# Substitutions in a helical minibinder against a fungal putative gamma-glutamylcyclotransferase

The starting design is a 66-residue, two-helix minibinder modelled against a putative gamma-glutamylcyclotransferase from leotiomyceta. All structures and binding outcomes described here are computed, not measured.

Target sequence: MHSEKAQKSEGSGAPHRFPGLFPAKEEPLSPFYTMLQSAPPDYLTQRDEPVDFPPAFPVYYFFYGSLTTPAQVKRILDLPEEPPLREAEVFGYAIAKWGDYPALINGKQGQVVTGSAYLVRSEEEAQKLSYYETNAYEVADCWIHFKDHKEPNEIGGKVFMYAGDAQALLEQRFDRKLWNRQMGGKLG

Starting binder sequence: SAELERKIAELIREYDELLRRRLEAVERLKEAGQSPEQSERMAARVMRRLKREFRRSLRRIVREAQ

Backbone model:
Amino acid sequence: MHSEKAQKSEGSGAPHRFPGLFPAKEEPLSPFYTMLQSAPPDYLTQRDEPVDFPPAFPVYYFFYGSLTTPAQVKRILDLPEEPPLREAEVFGYAIAKWGDYPALINGKQGQVVTGSAYLVRSEEEAQKLSYYETNAYEVADCWIHFKDHKEPNEIGGKVFMYAGDAQALLEQRFDRKLWNRQMGGKLG
Amino acid sequence: SAELERKIAELIREYDELLRRRLEAVERLKEAGQSPEQSERMAARVMRRLKREFRRSLRRIVREAQ
């Protein structure tokens, strides 16, 4: 835990846990500085809780495997024609292999994965994609950078990430995390 | 320590800039016809994601200082 009492001389009833931290640019307002100053004493030890967002559609999904093929998207979503996909990239990720399938995992800062993005229009479409990908993957937020020189040139979206232990996957070891997730089911 | 405080200040600046850029992208969708309600939901998602990532990064910085 970061020391909550770096502020030695302030003596307030609501102590700042990171005293002496000033943004190098005091103007304009710093949302993250403000948030940190108001954070509870156990901020750093709190568990990351599952995010329970209402679905927000439409939303871009980034694809990096078989769904980069418009015909495949058409088939899986039961569309009347092949949808236009936008060429795109995501940063900070890497591609590993889970069997014969690409598997997106966390990568080094700035590491690039190239693919395409589809604007998912409804929860029904999202559910069809999730069924196709199976529980070996889980939906995560990502930031999508488009390569087609059209606006928006970047946007928040979703991506299917490998749901198991990325280190075990890279080392081709038994993946206890994936096993636990898939207990009582079939591997996807 | 001064090194820890410097790393935290840099992280704050990084995430303030990320937030600004990402909210600008949401505004461009609003200008292109996305509903205000959808834009508000996207902005809220941006903030929640960045807060989560910020805490994880800060936790890492603090662990490295120990």

Helix 1 runs from target F18 and L21, past target F32, to target W143 and I155. Helix 2 returns past target F53 and D48 to target L44. Residues belong to the binder unless labelled as the target's.

## Mutant 1: I8W, R48W, L58F

I8 rests against target F18 and L21, R48 against target F53, and L58 against target F18, L36 and L44. With all three aromatic, predicted affinity decreases. No reliable pose emerges. The larger rings may crowd the interface, but their effects cannot be separated.

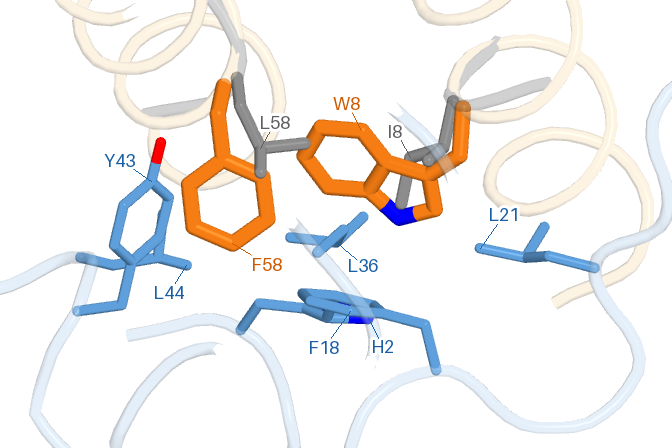
L58F and I8W overlaid on the earlier pose near target F18, L21 and L44, with old side chains gray, new ones orange and target residues blue. Only one of the repeated predictions is pictured each time, with dashes for its possible hydrogen bonds; some don't hold up in repeat predictions, and the text doesn't count them.

## Mutant 2: D16W

D16 hydrogen-bonds to target S30 and the backbone of target F32. The tryptophan mutant is a poorer predicted binder than the starting design, and its placement is uncertain. Aspartate is well suited to accepting a backbone hydrogen bond at the start of a helix, a role an indole cannot fill, which probably explains the loss.

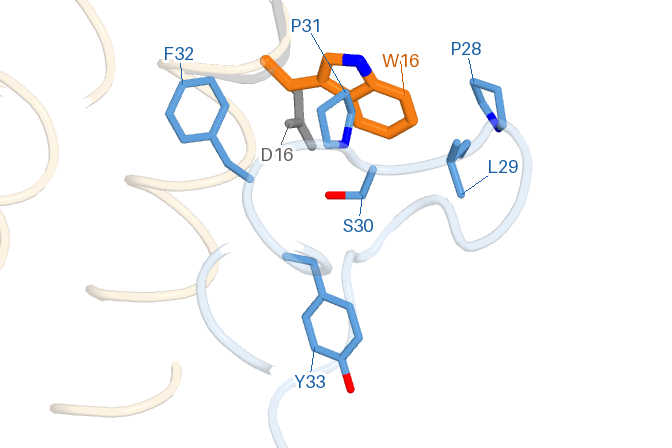
D16W overlaid on the earlier pose beside target S30, P31 and F32.

## Mutant 3: A9L, R22Q

A9 only grazes target L21, while R22 lies against target W143. Predicted affinity decreases, and the binder cannot be placed with confidence. Glutamine may cover the indole less well than arginine does, although the added bulk at position 9 could also contribute.

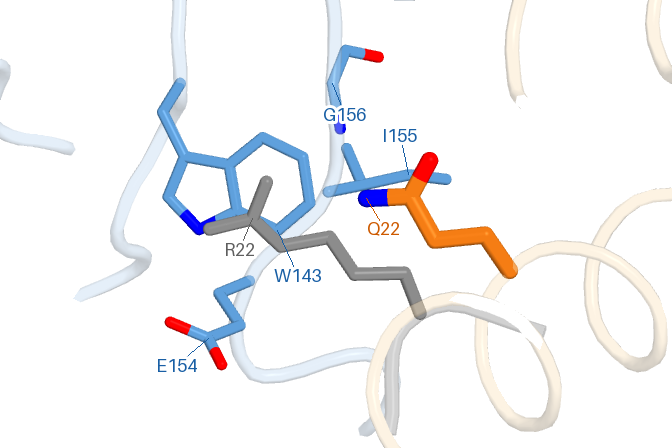
R22Q beside target W143, E154 and I155.

## Mutant 4: D16S, R48K

These substitutions shorten D16, the partner of target S30 and F32, and keep a positive charge beside target F53. The result is a poorer predicted binder with no dependable pose. As lysine is the milder change, suspicion falls on the loss of aspartate.

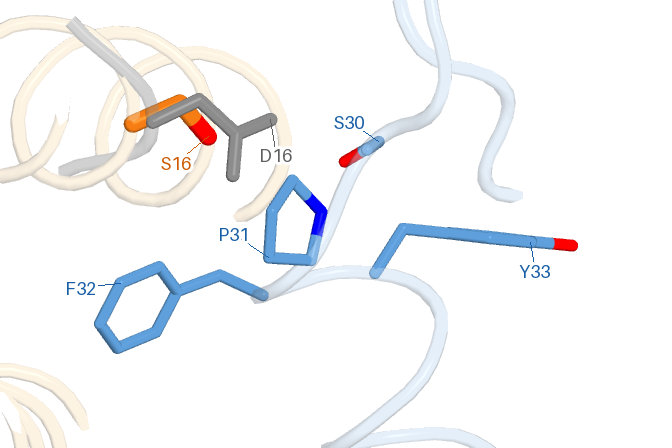
D16S overlaid on the earlier pose near target S30 and F32.

## Mutant 5: R48D, K51Q, E53Q

R48 touches target F53, K51 touches target M35, and E53 has no stable partner. Predicted affinity increases greatly over the starting design, making this the best design so far.

Binder D48 hydrogen-bonds to the backbone of target V51 while touching target F53, and Q51 contacts target F32 as well as M35. Elsewhere, V26 meets target W143, A44 meets target F53, and R28 forms a salt bridge with target E154. Shorter side chains may let both helices settle closer, although no single substitution can be credited.

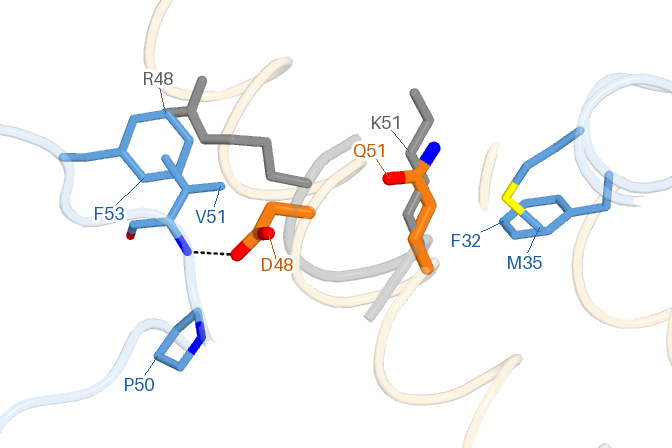
R48D and K51Q with target F32, M35, V51 and F53.

## Mutant 6: Y15N, R45I

In mutant 5, Y15 leans on target F32. R45 contacts target F53, bonds to the backbone of target P54 and pairs with target D141, but lies near the like charge of target K158. Replacing both gives a better predicted binder, which is carried forward.

N15 retains target F32 and adds a hydrogen bond to target Q109. I45 sits against target F53 and D141, and R41 takes over the bond to target P54. The added bond and reduced repulsion plausibly outweigh the lost contacts, which include binder D48 with target F53 and the R56 salt bridge to target D48.

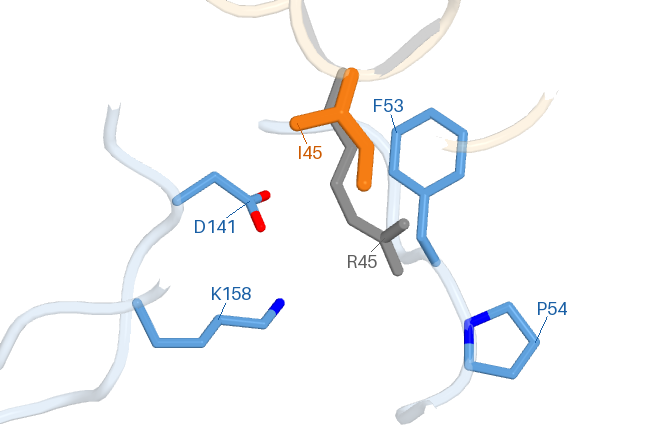
R45I among target F53, P54, D141 and K158.

## Mutant 7: M42Q, D48Y, R55G

M42 nestles against target W143, I155 and G156, and binder D48 bonds to target V51. R55 engages target Y43, Q46, R47 and D48. Predicted affinity decreases sharply relative to mutant 6, leaving no trustworthy pose. Glycine forfeits the arginine's hydrogen bonds and salt bridge and may loosen the helix, though the other substitutions also alter contact sites.

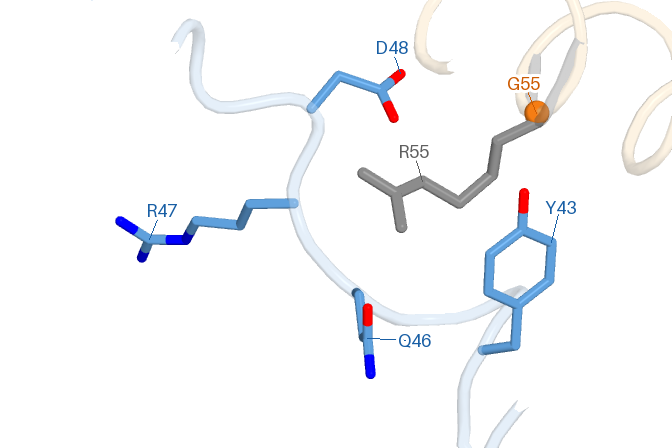
R55G overlaid on the earlier pose with target Y43, Q46, R47 and D48.

## Mutant 8: D16L, R41I, R56N

All three original residues make hydrogen bonds: D16 to target S30 and F32, R41 to target P54, and R56 to target N106. This mutant is a much poorer predicted binder, of uncertain placement. Leucine cannot reproduce the aspartate's bonds, consistent with mutants 2 and 4, but losing the arginines may matter too.

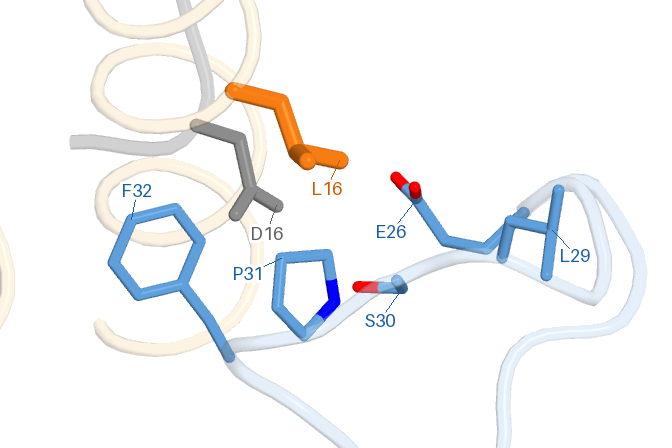
D16L near target S30, P31 and F32.

## Mutant 9: Q53Y, R59I

Q53 hydrogen-bonds to target Q109. R59 bonds to the backbone of target L44 and Q46 and pairs with target D48. A large decrease in predicted affinity follows, and the pose is unresolved. Isoleucine offers neither the charge nor the hydrogen-bond donors of arginine, a likely cost alongside any from the tyrosine.

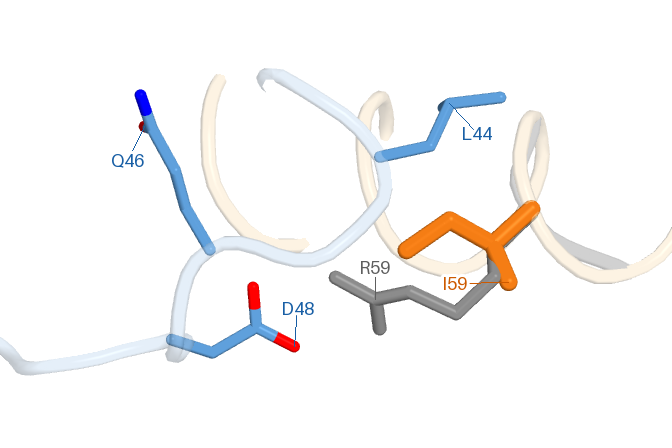
R59I overlaid on the earlier pose with target L44, Q46 and D48.

## Mutant 10: L18K, L29Y, R52W

L18 makes no persistent contact, L29 rests on target P152 and I155, and R52 lies along target D48 and P50. The substitutions yield a far poorer predicted binder. Bulky rings may fit these sites badly, but without a reliable pose the cause remains open.

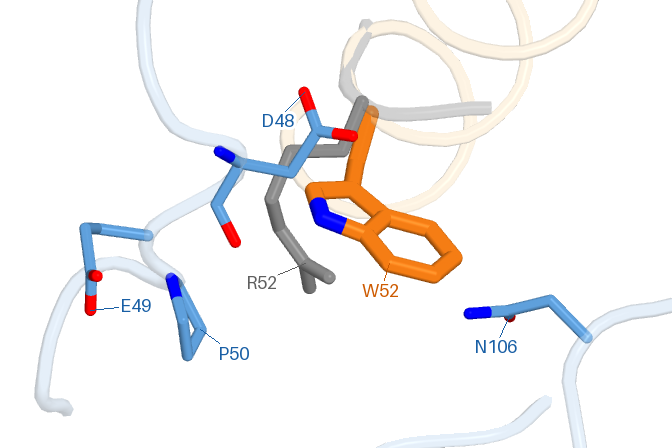
R52W overlaid on the earlier pose near target D48, E49 and P50.

## Mutant 11: E14Q, R22A, R56S

E14 brushes target Q109, R22 covers target W143, and R56 bonds to target N106. Predicted affinity decreases steeply, with no well-defined pose. Alanine and serine are probably too short to reach the arginines' partners.

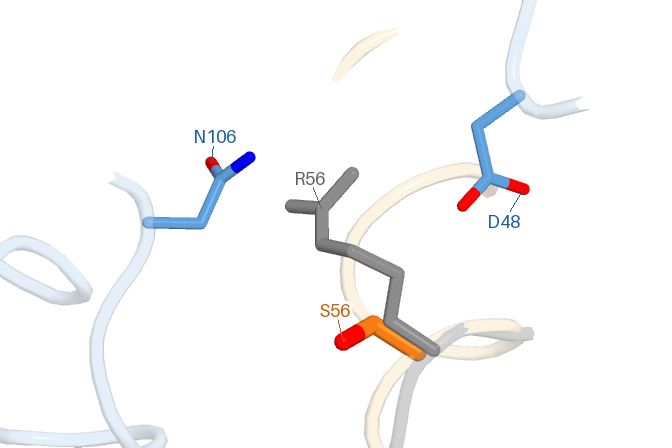
R56S overlaid on the earlier pose with target D48 and N106.

## Mutant 12: R28L, L58A, R59Q

R28 pairs with target E154, L58 fits against target L36, Y43 and L44, and R59 engages target L44, Q46 and D48. The mutant is a much poorer predicted binder and cannot be positioned reliably. Giving up salt bridges and hydrophobic packing together is a plausible cause.

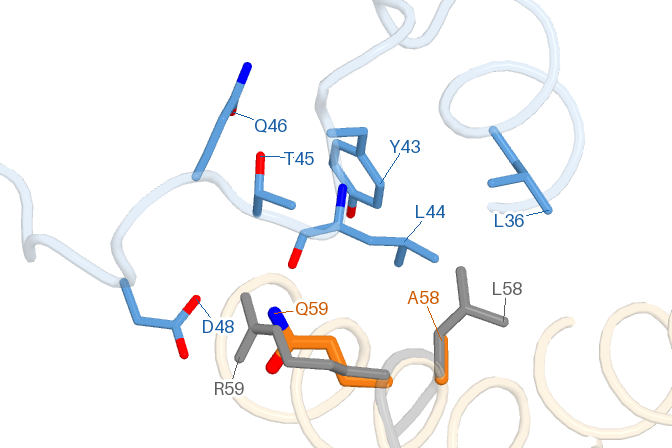
R59Q and L58A overlaid on the earlier pose near target L36, Y43, L44 and D48.

## Mutant 13: R22V, R49S

R22 contacts target W143, and R49 touches and hydrogen-bonds to target Y93. Predicted affinity decreases greatly. V22 still reaches target W143, whereas S49 has no lasting contact. Both smaller side chains may bury less of the target's strand surface.

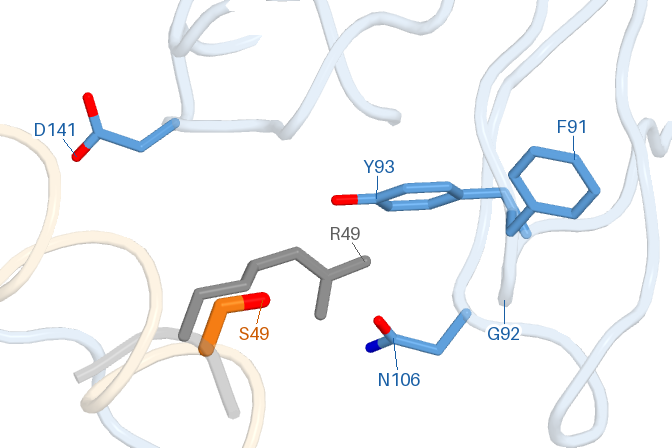
R49S with target Y93, N106 and D141.

## Mutant 14: R28M, R49K

Here the replaced arginines are the partners of target E154 and Y93, respectively. The outcome is a far poorer predicted binder than mutant 6.

M28 trades the salt bridge for contact with target E151 and P152, and K49 moves to target D141. Although Q38 gains a bond to target F57, N15 loses its bond to target Q109, and A25 and V26 leave target W143. Helix 1 may therefore be less well seated.

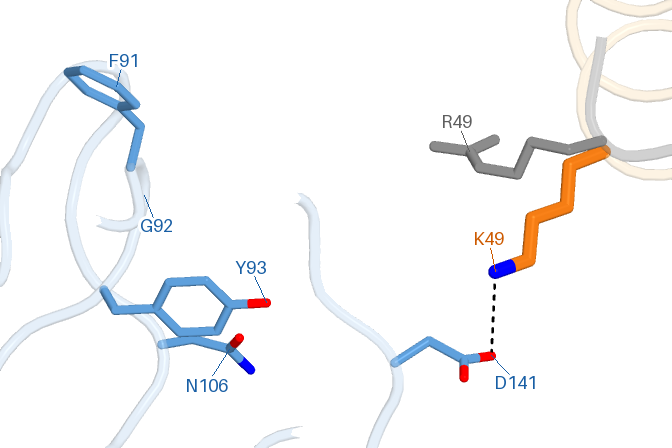
R49K with target Y93, N106 and D141.

## Mutant 15: R49I

R49, the partner of target Y93, is now replaced alone. Predicted affinity increases over mutant 6, and the substitution is kept.

I49 lies against target D141 and C142. Hydrogen bonds appear from E14 to target Q109 and from R28 to target N153, and binder D48 regains target F53, while A25 leaves target W143 and Q51 leaves target M35. The bond to target Y93 is thus dispensable, and a compact hydrophobic side chain appears to suit this strand. Serine and lysine lack that character, though neither is tested alone.

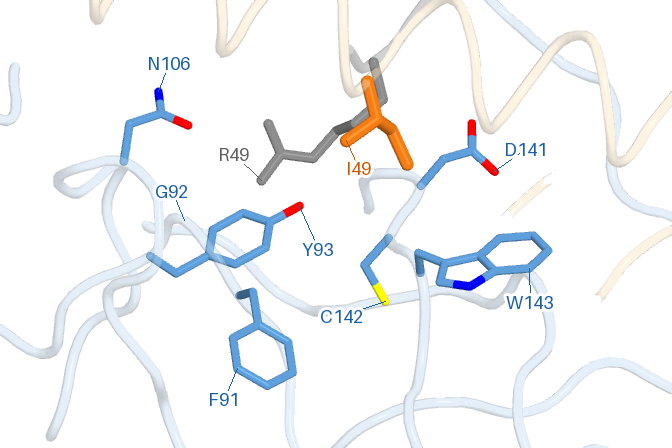
R49I with target Y93, D141, C142 and W143.

## The final design and what the target favors

Mutant 15 is the best overall and a far better predicted binder than the starting design. It carries Y15N, R45I, R48D, R49I, K51Q and E53Q, and its interface is modelled with confidence.

Final binder sequence: SAELERKIAELIRENDELLRRRLEAVERLKEAGQSPEQSERMAAIVMDILQRQFRRSLRRIVREAQ

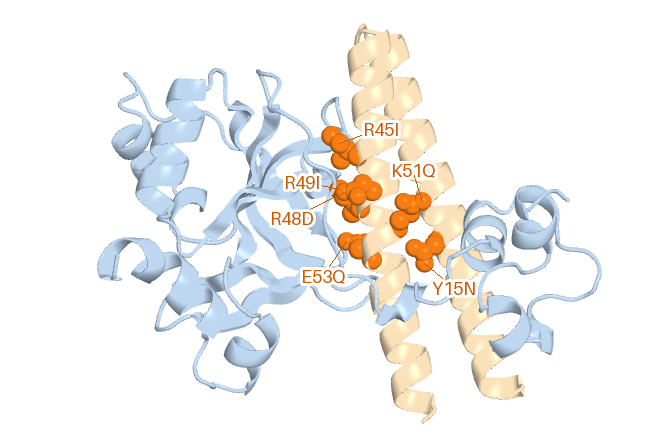
The final complex, with the target pale blue, the binder pale orange and side chains that differ from the start as orange spheres.

The predictions favor hydrophobic cover on two surfaces. I8, I12, L19, F54, L58 and V62 meet the helical region around target F18, F32 and L44. V26, L29, M42, I45, V46 and I49 meet the strands around target D141, W143 and I155. Isoleucine at 49 is the only gain isolated by a single substitution.

Among polar residues, the favored designs keep D16 at target S30 and F32, R22 over target W143, and R55, R56 and R59 around target D48. They also use shorter polar side chains at 15, 48 and 51, although that evidence comes from combined substitutions.

The predictions argue against replacing D16 and, less directly, against shortening the arginines at 22, 28, 55, 56 and 59, changing the size of L58, or placing large aromatics at 8, 29, 48 and 52.